The target is a bacterial protein of the MmcQ/YjbR family, predicted to bind DNA. The site on it combines a glycine-containing loop, a proline and tyrosine patch, and several basic side chains. Our binder is an antibody Fv.

Target: MIDDEVAARLRDICLGLPETEEQPFGGHTAPSFRVRGKLFVMTSEDGRSMTFKAGPGVQEALVGSQPERFFVPPYVGAKGWVGAWLTAVHDWDELDELIRDSYRLVAPRRLAALLDG

Starting design: VH: EVQLVQSGAEVKKPGSSVKVSCKASGGSSKDYGNSWVRQAPGQGLEWMGVIYTRNGKINYAQKFQGRVTITADESTSTAYMELSSLRSEDTAVYYCARMLTLGGLDYIEYWGQGTLVTVSS VL: NFMLTQPHSVSESPGKTVTISCTRSSGSITSYLVQWYQQRPGSAPTTVIYEYDERPSGVPDRFSGSIDSSSNSASLTISGLKTEDEADYYCQSQDSSLETLVFGGGTKLTVL

Modelled complex:
């Protein structure tokens, strides 16, 4: 189970973005977040990791430079998603920016533009 | 890559039961959904239910609640669907289908070849 | 409980474009992802669109998906029609609990 304080922080970030919802998937109960039905942040059922979508080259850079913090998740890794260990020391400013970048990649352009001002 | 191979066609009498197997090969994930979908002759696709391997959760379509039993044996990578109290209206091709769950998607990624079950006296 | 409504049949000539609709009876189309499956006669279905508009590897880019929130519908569009596209097409979505899959009634595409 995900730590309650970590879950609360993730909800604050994800649900603060335009037109987002927390919805389960595939028999999972762990927190997961969607914009217009598409996931942009998922957490593992054991609460040890989260995944987010990353732009071209970003997965390689994060996993290559910081393999103790980031990993290539199964299945969605081939689509450029990145796993991050939630059991490591958290930099919530960094996670917030990574989550916002995932949202920009997943959301319709009109909604993504709202983040840029 | 995953391949789903189902048991062979069956001819059954009304009132009996049928158990269709679906063996998966390839792939390494133990976190997937295994759905069953049937199609009567000349008709559309009809979802029957799913078993999720992560926690053993099972969801049945209301129409089949009480007549269908879906199980899985992870040691043999085989899922099963048993339909009881068969009627002629149960004549259909029964498909097993693997749902991708690690990607957060609830769609069928792989389909079995189908198993024809014919119910006649 | 909800329904996905598709036209029973559509037809069009080779090289042209066809659009198959899928209208959701309750709940917003924007909240519940739509998949599209192709089934050729005598064969198992195959996935041609997932997540409204994504194509699995190996599906030609002449297949595309879209949604329209004002009509609460999804659409499958096939451009540059080929005779091999003649098949039944099914949309699929989930109920609000994400526990139940629902298929549309299917659309028979004839390429004349």
């Amino acid at each position: 189970m995900i730590d309650d304080e970590v879950a609360a922080r993730l909800r604050d970030i994800c649900l603060g973005l335009p037109e987002t919802e927390e919805q389960p998937f595939g028999g999972h109960t762990a927190p997961s977040f969607r914009v217009r039905g598409k996931l942009f942040v998922m957490t593992s059922e054991d609460g040890r990791s989260m995944t987010f979508k990353a732009g071209p080259g970003v997965q390689e850079a994060l996993v290559g430079s910081q393999p103790e913090r980031f990993f290539v998740p199964p299945y969605v890794g081939a689509k450029g998603w990145v796993g991050a260990w939630l059991t490591a020391v958290h930099d919530w400013d960094e996670l917030d920016e990574l989550i916002r970048d995932s949202y920009r990649l997943v959301a319709p352009r009109r909604l993504a533009a709202l983040l840029d001002g | 890559e995953v391949q789903l191979v189902q048991s062979g066609a069956e001819v059954k009498k009304p009132g009996s039961s049928v158990k269709v197997s679906c063996k998966a090969s390839g792939g390494s994930s133990k976190d997937y959904g295994n759905s069953w979908v049937r199609q009567a002759p000349g008709q559309g696709l009809e979802w029957m239910g799913v078993i999720y391997t992560r926690n053993g959760k099972i969801n049945y379509a209301q129409k089949f609640q009480g007549r269908v039993t879906i199980t899985a044996d992870e040691s043999t990578s085989t899922a099963y669907m048993e339909l009881s109290s068969l009627r002629s209206e149960d004549t259909a091709v029964y498909y097993c289908a693997r749902m991708l769950t690690l990607g957060g998607l609830d769609y069928i990624e792989y389909w079995g070849q189908g198993t024809l079950v014919t119910v006649s006296s | 409980n909800f329904m996905l409504t598709q036209p029973h049949s559509v037809s069009e000539s080779p090289g042209k474009t066809v659009t198959i609709s899928c209208t959701r009876s309750s709940g917003s189309i924007t909240s519940y992802l739509v998949q599209w499956y192709q089934q050729r006669p005598g064969s198992a279905p195959t996935t041609v669109i997932y997540e409204y508009d994504e194509r699995p590897s190996g599906v030609p880019d002449r297949f595309s998906g879209s949604i329209d929130s004002s009509s609460n519908s999804a659409s499958l569009t096939i451009s540059g029609l080929k005779t091999e596209d003649e098949a039944d097409y099914y949309c699929q979505s989930q109920d609000s609990s994400l526990e139940t899959l629902v298929f549309g009634g299917g659309t028979k595409l004839t390429v004349l």

Every structure and outcome here is a computational prediction, untested by experiment. Binder residues carry VH or VL and are numbered sequentially along each chain; residues without a prefix are the target's.

Would ordering VH T101->D with VL Y52->Q give us a better binder? VH T101 rests against G26, while VL Y52 only grazes R36 and K38. Yes, a better binder is predicted, and it becomes the parent sequence, the best so far, on which we build. VH D101 adds hydrogen bonds to G27 and H28, and VL Q52 bonds to the R36 backbone. These bonds may outweigh a lost one between VH D31 and H28, but we cannot credit either mutation alone.

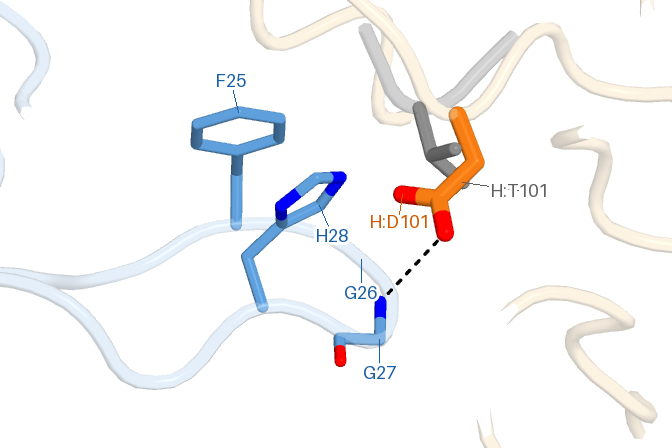
VH T101->D near G26, G27 and H28, with the old side chain gray, the new one orange and target residues blue. These views use one predicted model apiece and draw its polar contacts as dashes; only those that persist from model to model count as bonds in the text.

Does VH L102->Y with VL Q52->Y gain or lose affinity? The leucine lies against Y75, and the glutamine bonds to the R36 backbone. Neither; predicted affinity is conserved, and the parent sequence stays. VH Y102 spreads across P74, Y75 and V76, while VL Y52 gives up the bond. The effects could cancel, or both be small.

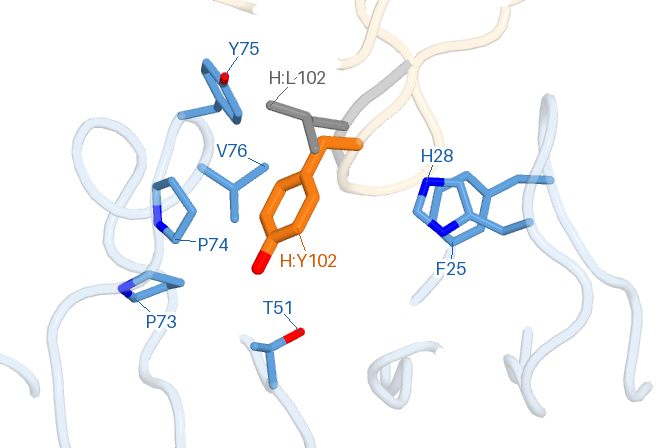
VH L102->Y near P74, Y75 and V76.

What verdict would you give VH N55->Q, VL Y32->N and VL Q52->E? VH N55 and VL Q52 bond to the backbones of G27 and R36 respectively; VL Y32 has no lasting contact. Very unfavourable; predicted binding falls sharply. The complex cannot be modelled reliably, so contacts cannot tell us which mutation is responsible.

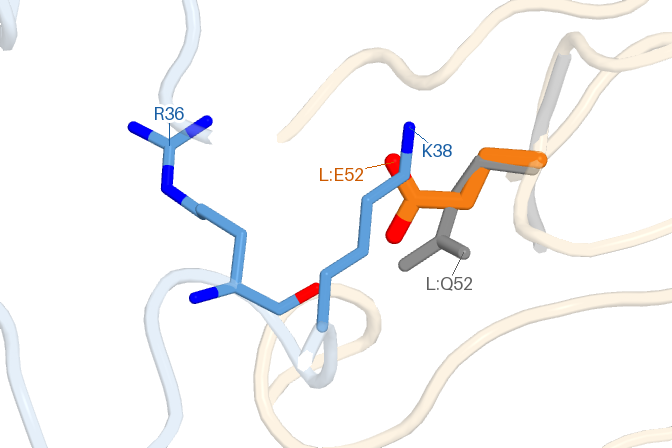
VL Q52->E near R36 and K38, laid onto the earlier design's pose.

Imagine changing only VH L102->Y, where leucine meets Y75. How would affinity compare? It is predicted to be roughly unchanged, so we keep the leucine. Tyrosine reaches P74 as well, but apparently either side chain covers this patch adequately.

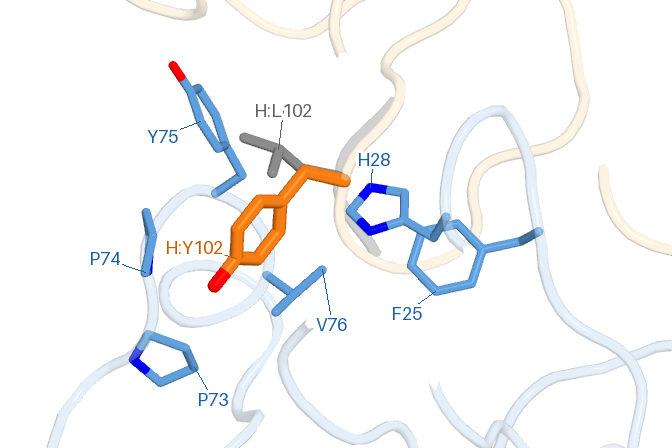
VH L102->Y beside P73, P74 and Y75.

Your verdict on VH Y52->N, VH G103->W and VL Q52->E? The tyrosine lies on G26 and G27, the glycine skims F25, L39, M42 and V76, and the glutamine bonds to R36. Strongly detrimental in the prediction, with no trustworthy binding geometry. Tryptophan may crowd a space that suits glycine, though this round does not isolate it.

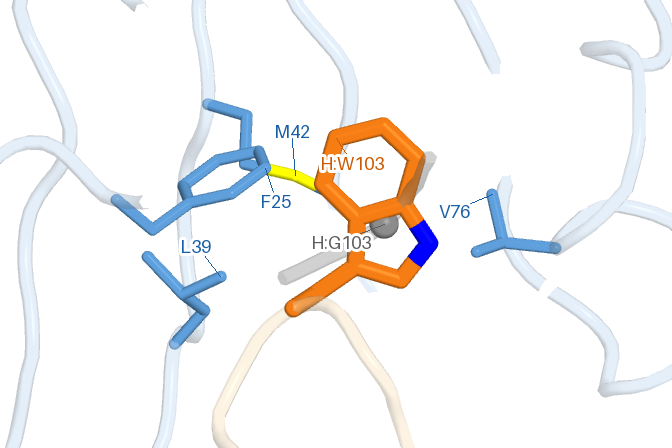
VH G103->W near F25, L39, M42 and V76.

Is VH D106->T neutral for binding? The aspartate forms a salt bridge with R34. No, it is predicted to be detrimental. Threonine finds no stable partner, and although VL L98 gains contact with F25, leaving R34 without its countercharge probably costs more.

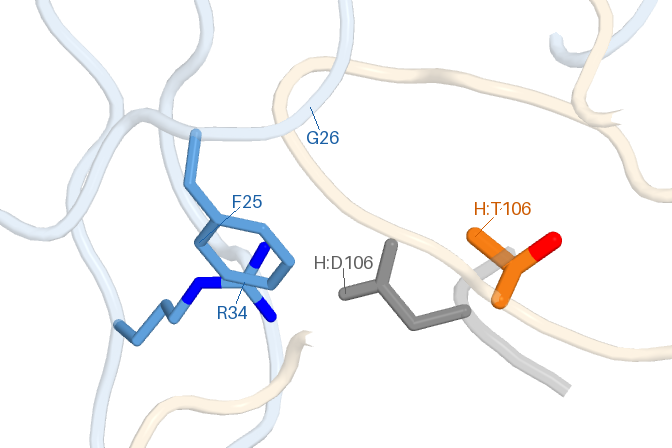
VH D106->T near F25, G26 and R34.

Would VH R54->S give us a better binder? The arginine lies against H28 and E45. No, a worse one is predicted. Serine holds no contact, and VH D101 loses its packing on G26. Reaching this edge of the site seems to take a long side chain.

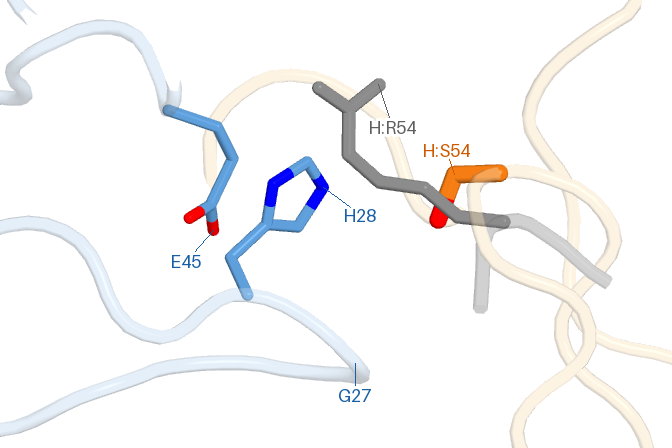
VH R54->S near G27, H28 and E45.

Does VL T30->W, replacing a threonine that leans on R36, gain or lose affinity? It loses predicted affinity. Tryptophan still touches R36, so the contacts do not explain the loss.

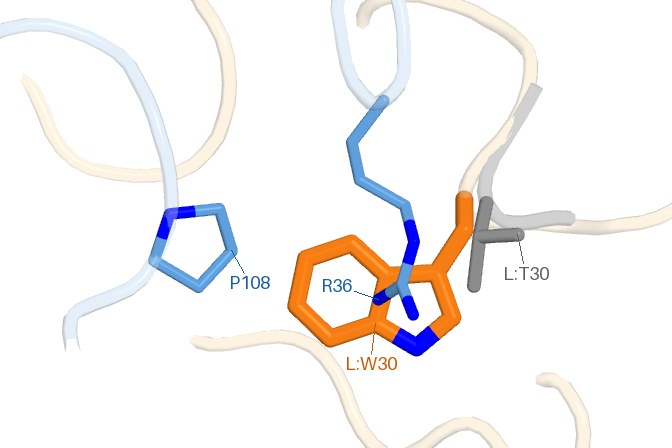
VL T30->W near R36 and P108.

How would you judge VH D106->T with VL Q52->Y? The old residues pair with R34 and the R36 backbone, respectively. Unfavourable; computed binding goes down. VH T106 and VL L98 both meet F25, but VL Y52 hardly engages. As with the threonine alone, the missing salt bridge is a likely cost.

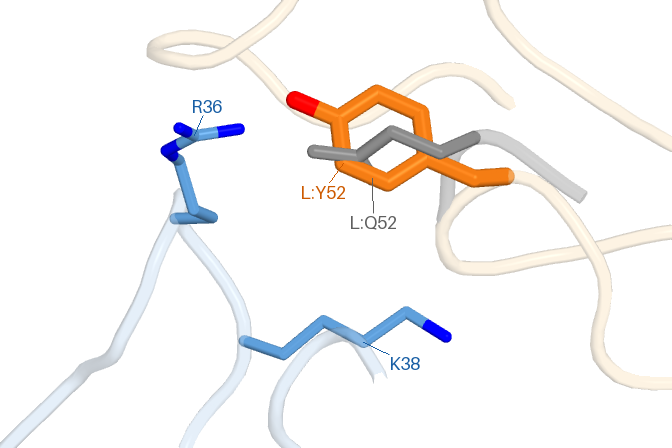
VL Q52->Y near R36 and K38.

Suppose we make VH D106->Y and VL Y32->N. How would affinity compare? The aspartate pairs with R34, while VL Y32 has no regular partner. Predicted affinity is far lower, and no dependable pose emerges. Trading the charge for a bulky ring may be the trouble, but we cannot separate the mutations.

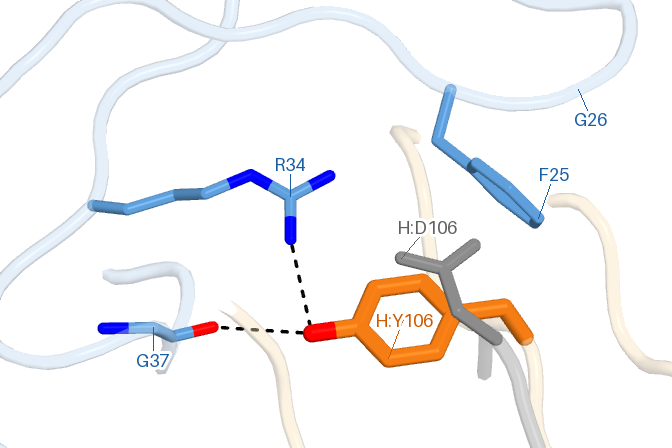
VH D106->Y near F25, G26, R34 and G37.

Verdict on VH S29->R with VH G104->K? The serine touches and hydrogen-bonds to Y75; the glycine brushes F25, L39 and M42. Severely detrimental to modelled binding, leaving the binder's placement uncertain. A long, charged lysine plausibly fits poorly among those nonpolar residues, though the arginine could also be responsible.

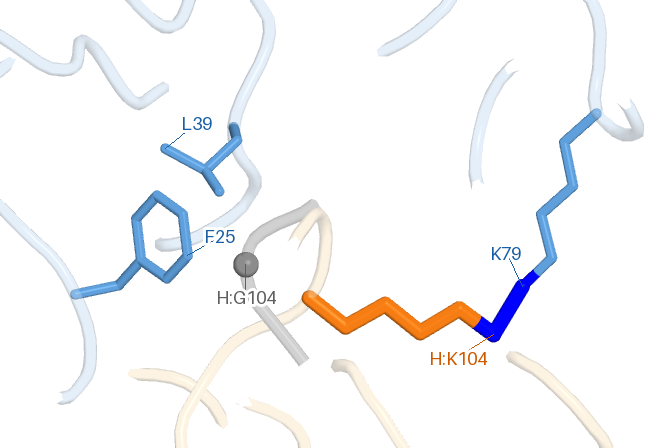
VH G104->K near F25, L39 and K79.

Is the combination of VH D101->S, VL Y32->N and VL L98->K neutral? The aspartate engages G26, G27 and H28, the tyrosine has no settled contact, and the leucine rests on Q23. No, it is predicted to be detrimental. VH S101 and VL K98 let go of the target, and VL N32 only grazes Q23. A looser hold on this loop probably explains the decline.

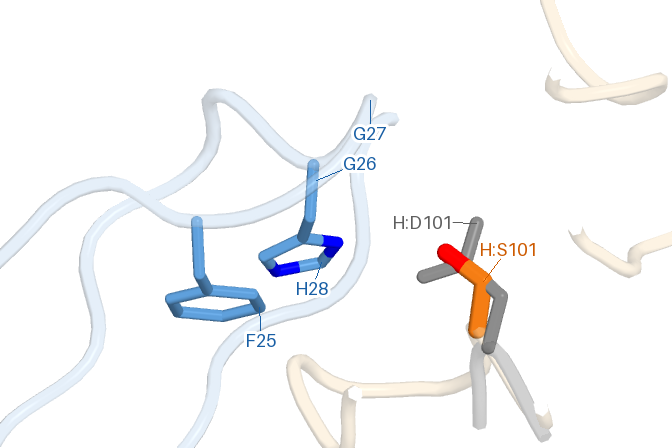
VH D101->S near G26, G27 and H28.

Would ordering VH L102->Y, VH D106->T and VL L33->A give us a better binder? VH L102 touches Y75, VH D106 pairs with R34, and VL L33 lies against G37 and K38. Yes, the prediction is better, and this becomes the parent sequence.

The pose shifts. VH Y102 covers P74 and Y75, while VH T106 and VL A33 make only glancing contact. VH G104 gains a backbone hydrogen bond to R34, VH L105 meets L39, and VL E51 now pairs with R34. Alone, the tyrosine is neutral and the threonine harmful, so the smaller alanine may permit a fit in which R34 finds new partners. Only the combination is tested, however.

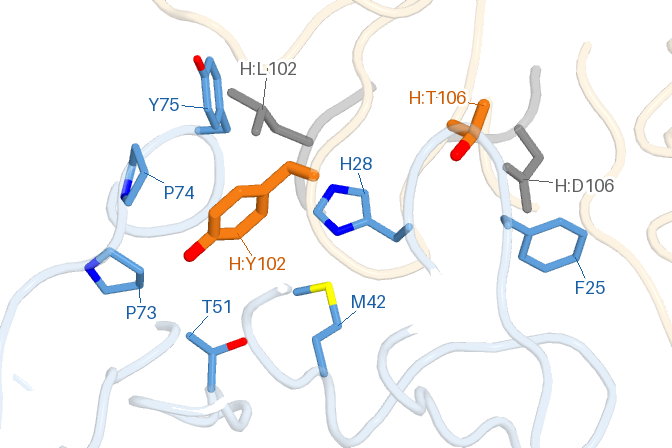
VH L102->Y and VH D106->T near F25, M42, P74 and Y75.

Does VL E51->G gain or lose affinity? This glutamate makes the salt bridge to R34. It loses a great deal of predicted affinity. Glycine merely brushes K38, and contacts from VH L105 to L39, VL Q52 to G37 and VL S69 to R36 disappear. The charge pair seems to anchor its whole neighbourhood.

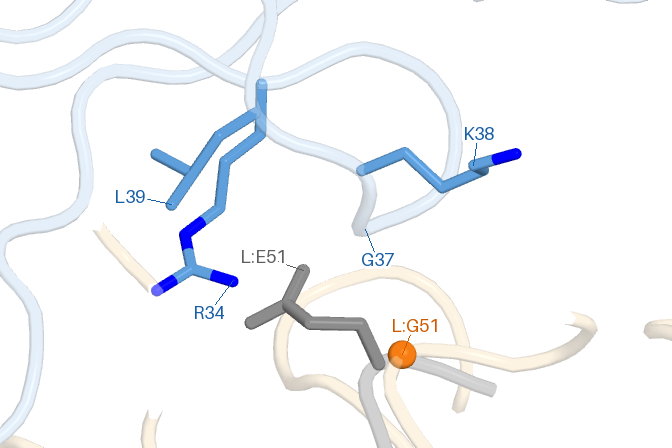
VL E51->G near R34, G37, K38 and L39.

What verdict would you give VL Y32->N alone? In the present parent sequence, the tyrosine rests on Q23. Very favourable; predicted binding rises sharply, and we carry the mutation forward. Asparagine has no lasting contact itself, but VH K57 gains a bond to the G26 backbone and VL L101 meets F25, while VL Y50 loses its bond to K79. Removing the ring may let nearby loops settle closer. The earlier losing rounds with this mutation involve other mutations and a different parent sequence.

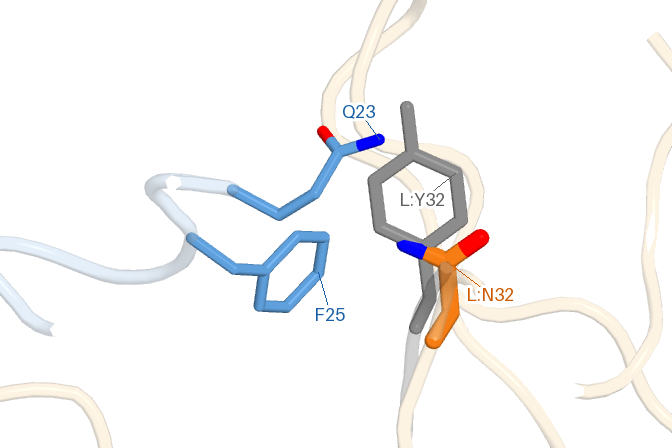
VL Y32->N near Q23 and F25.

Imagine adding VH D31->Y, VL E99->D and VL T100->V. How would affinity compare? VH D31 touches and hydrogen-bonds to Y75, and both VL residues skim F25. Predicted affinity is comparable, so the parent sequence stands. VH Y31 keeps the packing without the bond, and the VL replacements stay peripheral. Gains and losses elsewhere may balance.

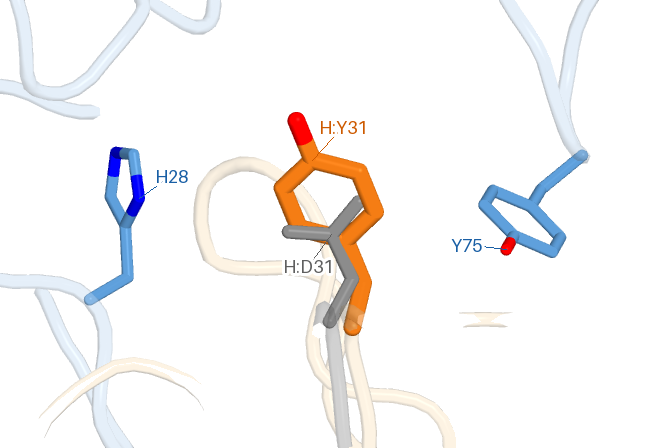
VH D31->Y near H28 and Y75.

And the verdict on VL T100->V alone, where threonine lightly touches F25? Neutral in the prediction, and not adopted. Valine touches F25 just as lightly, and although some contacts elsewhere rearrange, the hydroxyl seems to matter little.

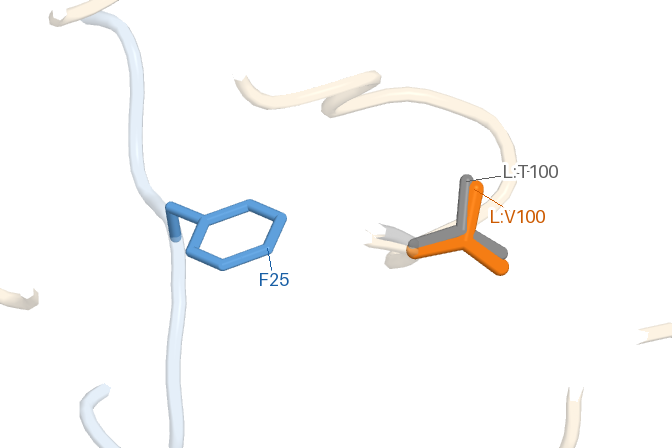
VL T100->V near F25.

The best design overall carries VH T101->D, VH L102->Y, VH D106->T, VL Y32->N, VL L33->A and VL Y52->Q. It is predicted to bind far better than the start, with a confidently modelled interface.

Its sequence: VH: EVQLVQSGAEVKKPGSSVKVSCKASGGSSKDYGNSWVRQAPGQGLEWMGVIYTRNGKINYAQKFQGRVTITADESTSTAYMELSSLRSEDTAVYYCARMLDYGGLTYIEYWGQGTLVTVSS VL: NFMLTQPHSVSESPGKTVTISCTRSSGSITSNAVQWYQQRPGSAPTTVIYEQDERPSGVPDRFSGSIDSSSNSASLTISGLKTEDEADYYCQSQDSSLETLVFGGGTKLTVL

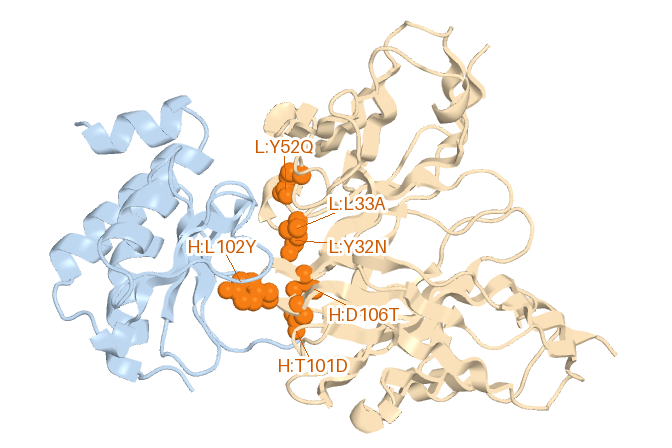
The whole final complex, target pale blue and binder pale orange, with side chains that differ from the start as orange spheres.

So what does this target want? The predictions favor acidic partners for its basic residues. R34 has the clearest evidence, pairing with VH D106 in the earlier pose and VL E51 in the later one; VL D53 and VL E54 also meet K38. Exposed backbone suits hydrogen-bonding side chains, with VH D101 and VH N55 at G27 and VL Q52 at G37, while the long VH R54 reaches E45. Nonpolar surfaces are covered by leucine or tyrosine at VH 102 against Y75, VH L105 against L39, and VH T106 and VL L101 against F25.

The predictions also favor restraint in size: asparagine at VL 32 and alanine at VL 33 in the shifted pose, and threonine over tryptophan at VL 30. They argue against leaving R34 unpaired, against shortening VH R54 to serine and, less certainly, against bulky replacements for VH G103 and VH G104. Each preference holds in its context, since a mutation that lowers predicted binding alone can belong to a combination that raises it.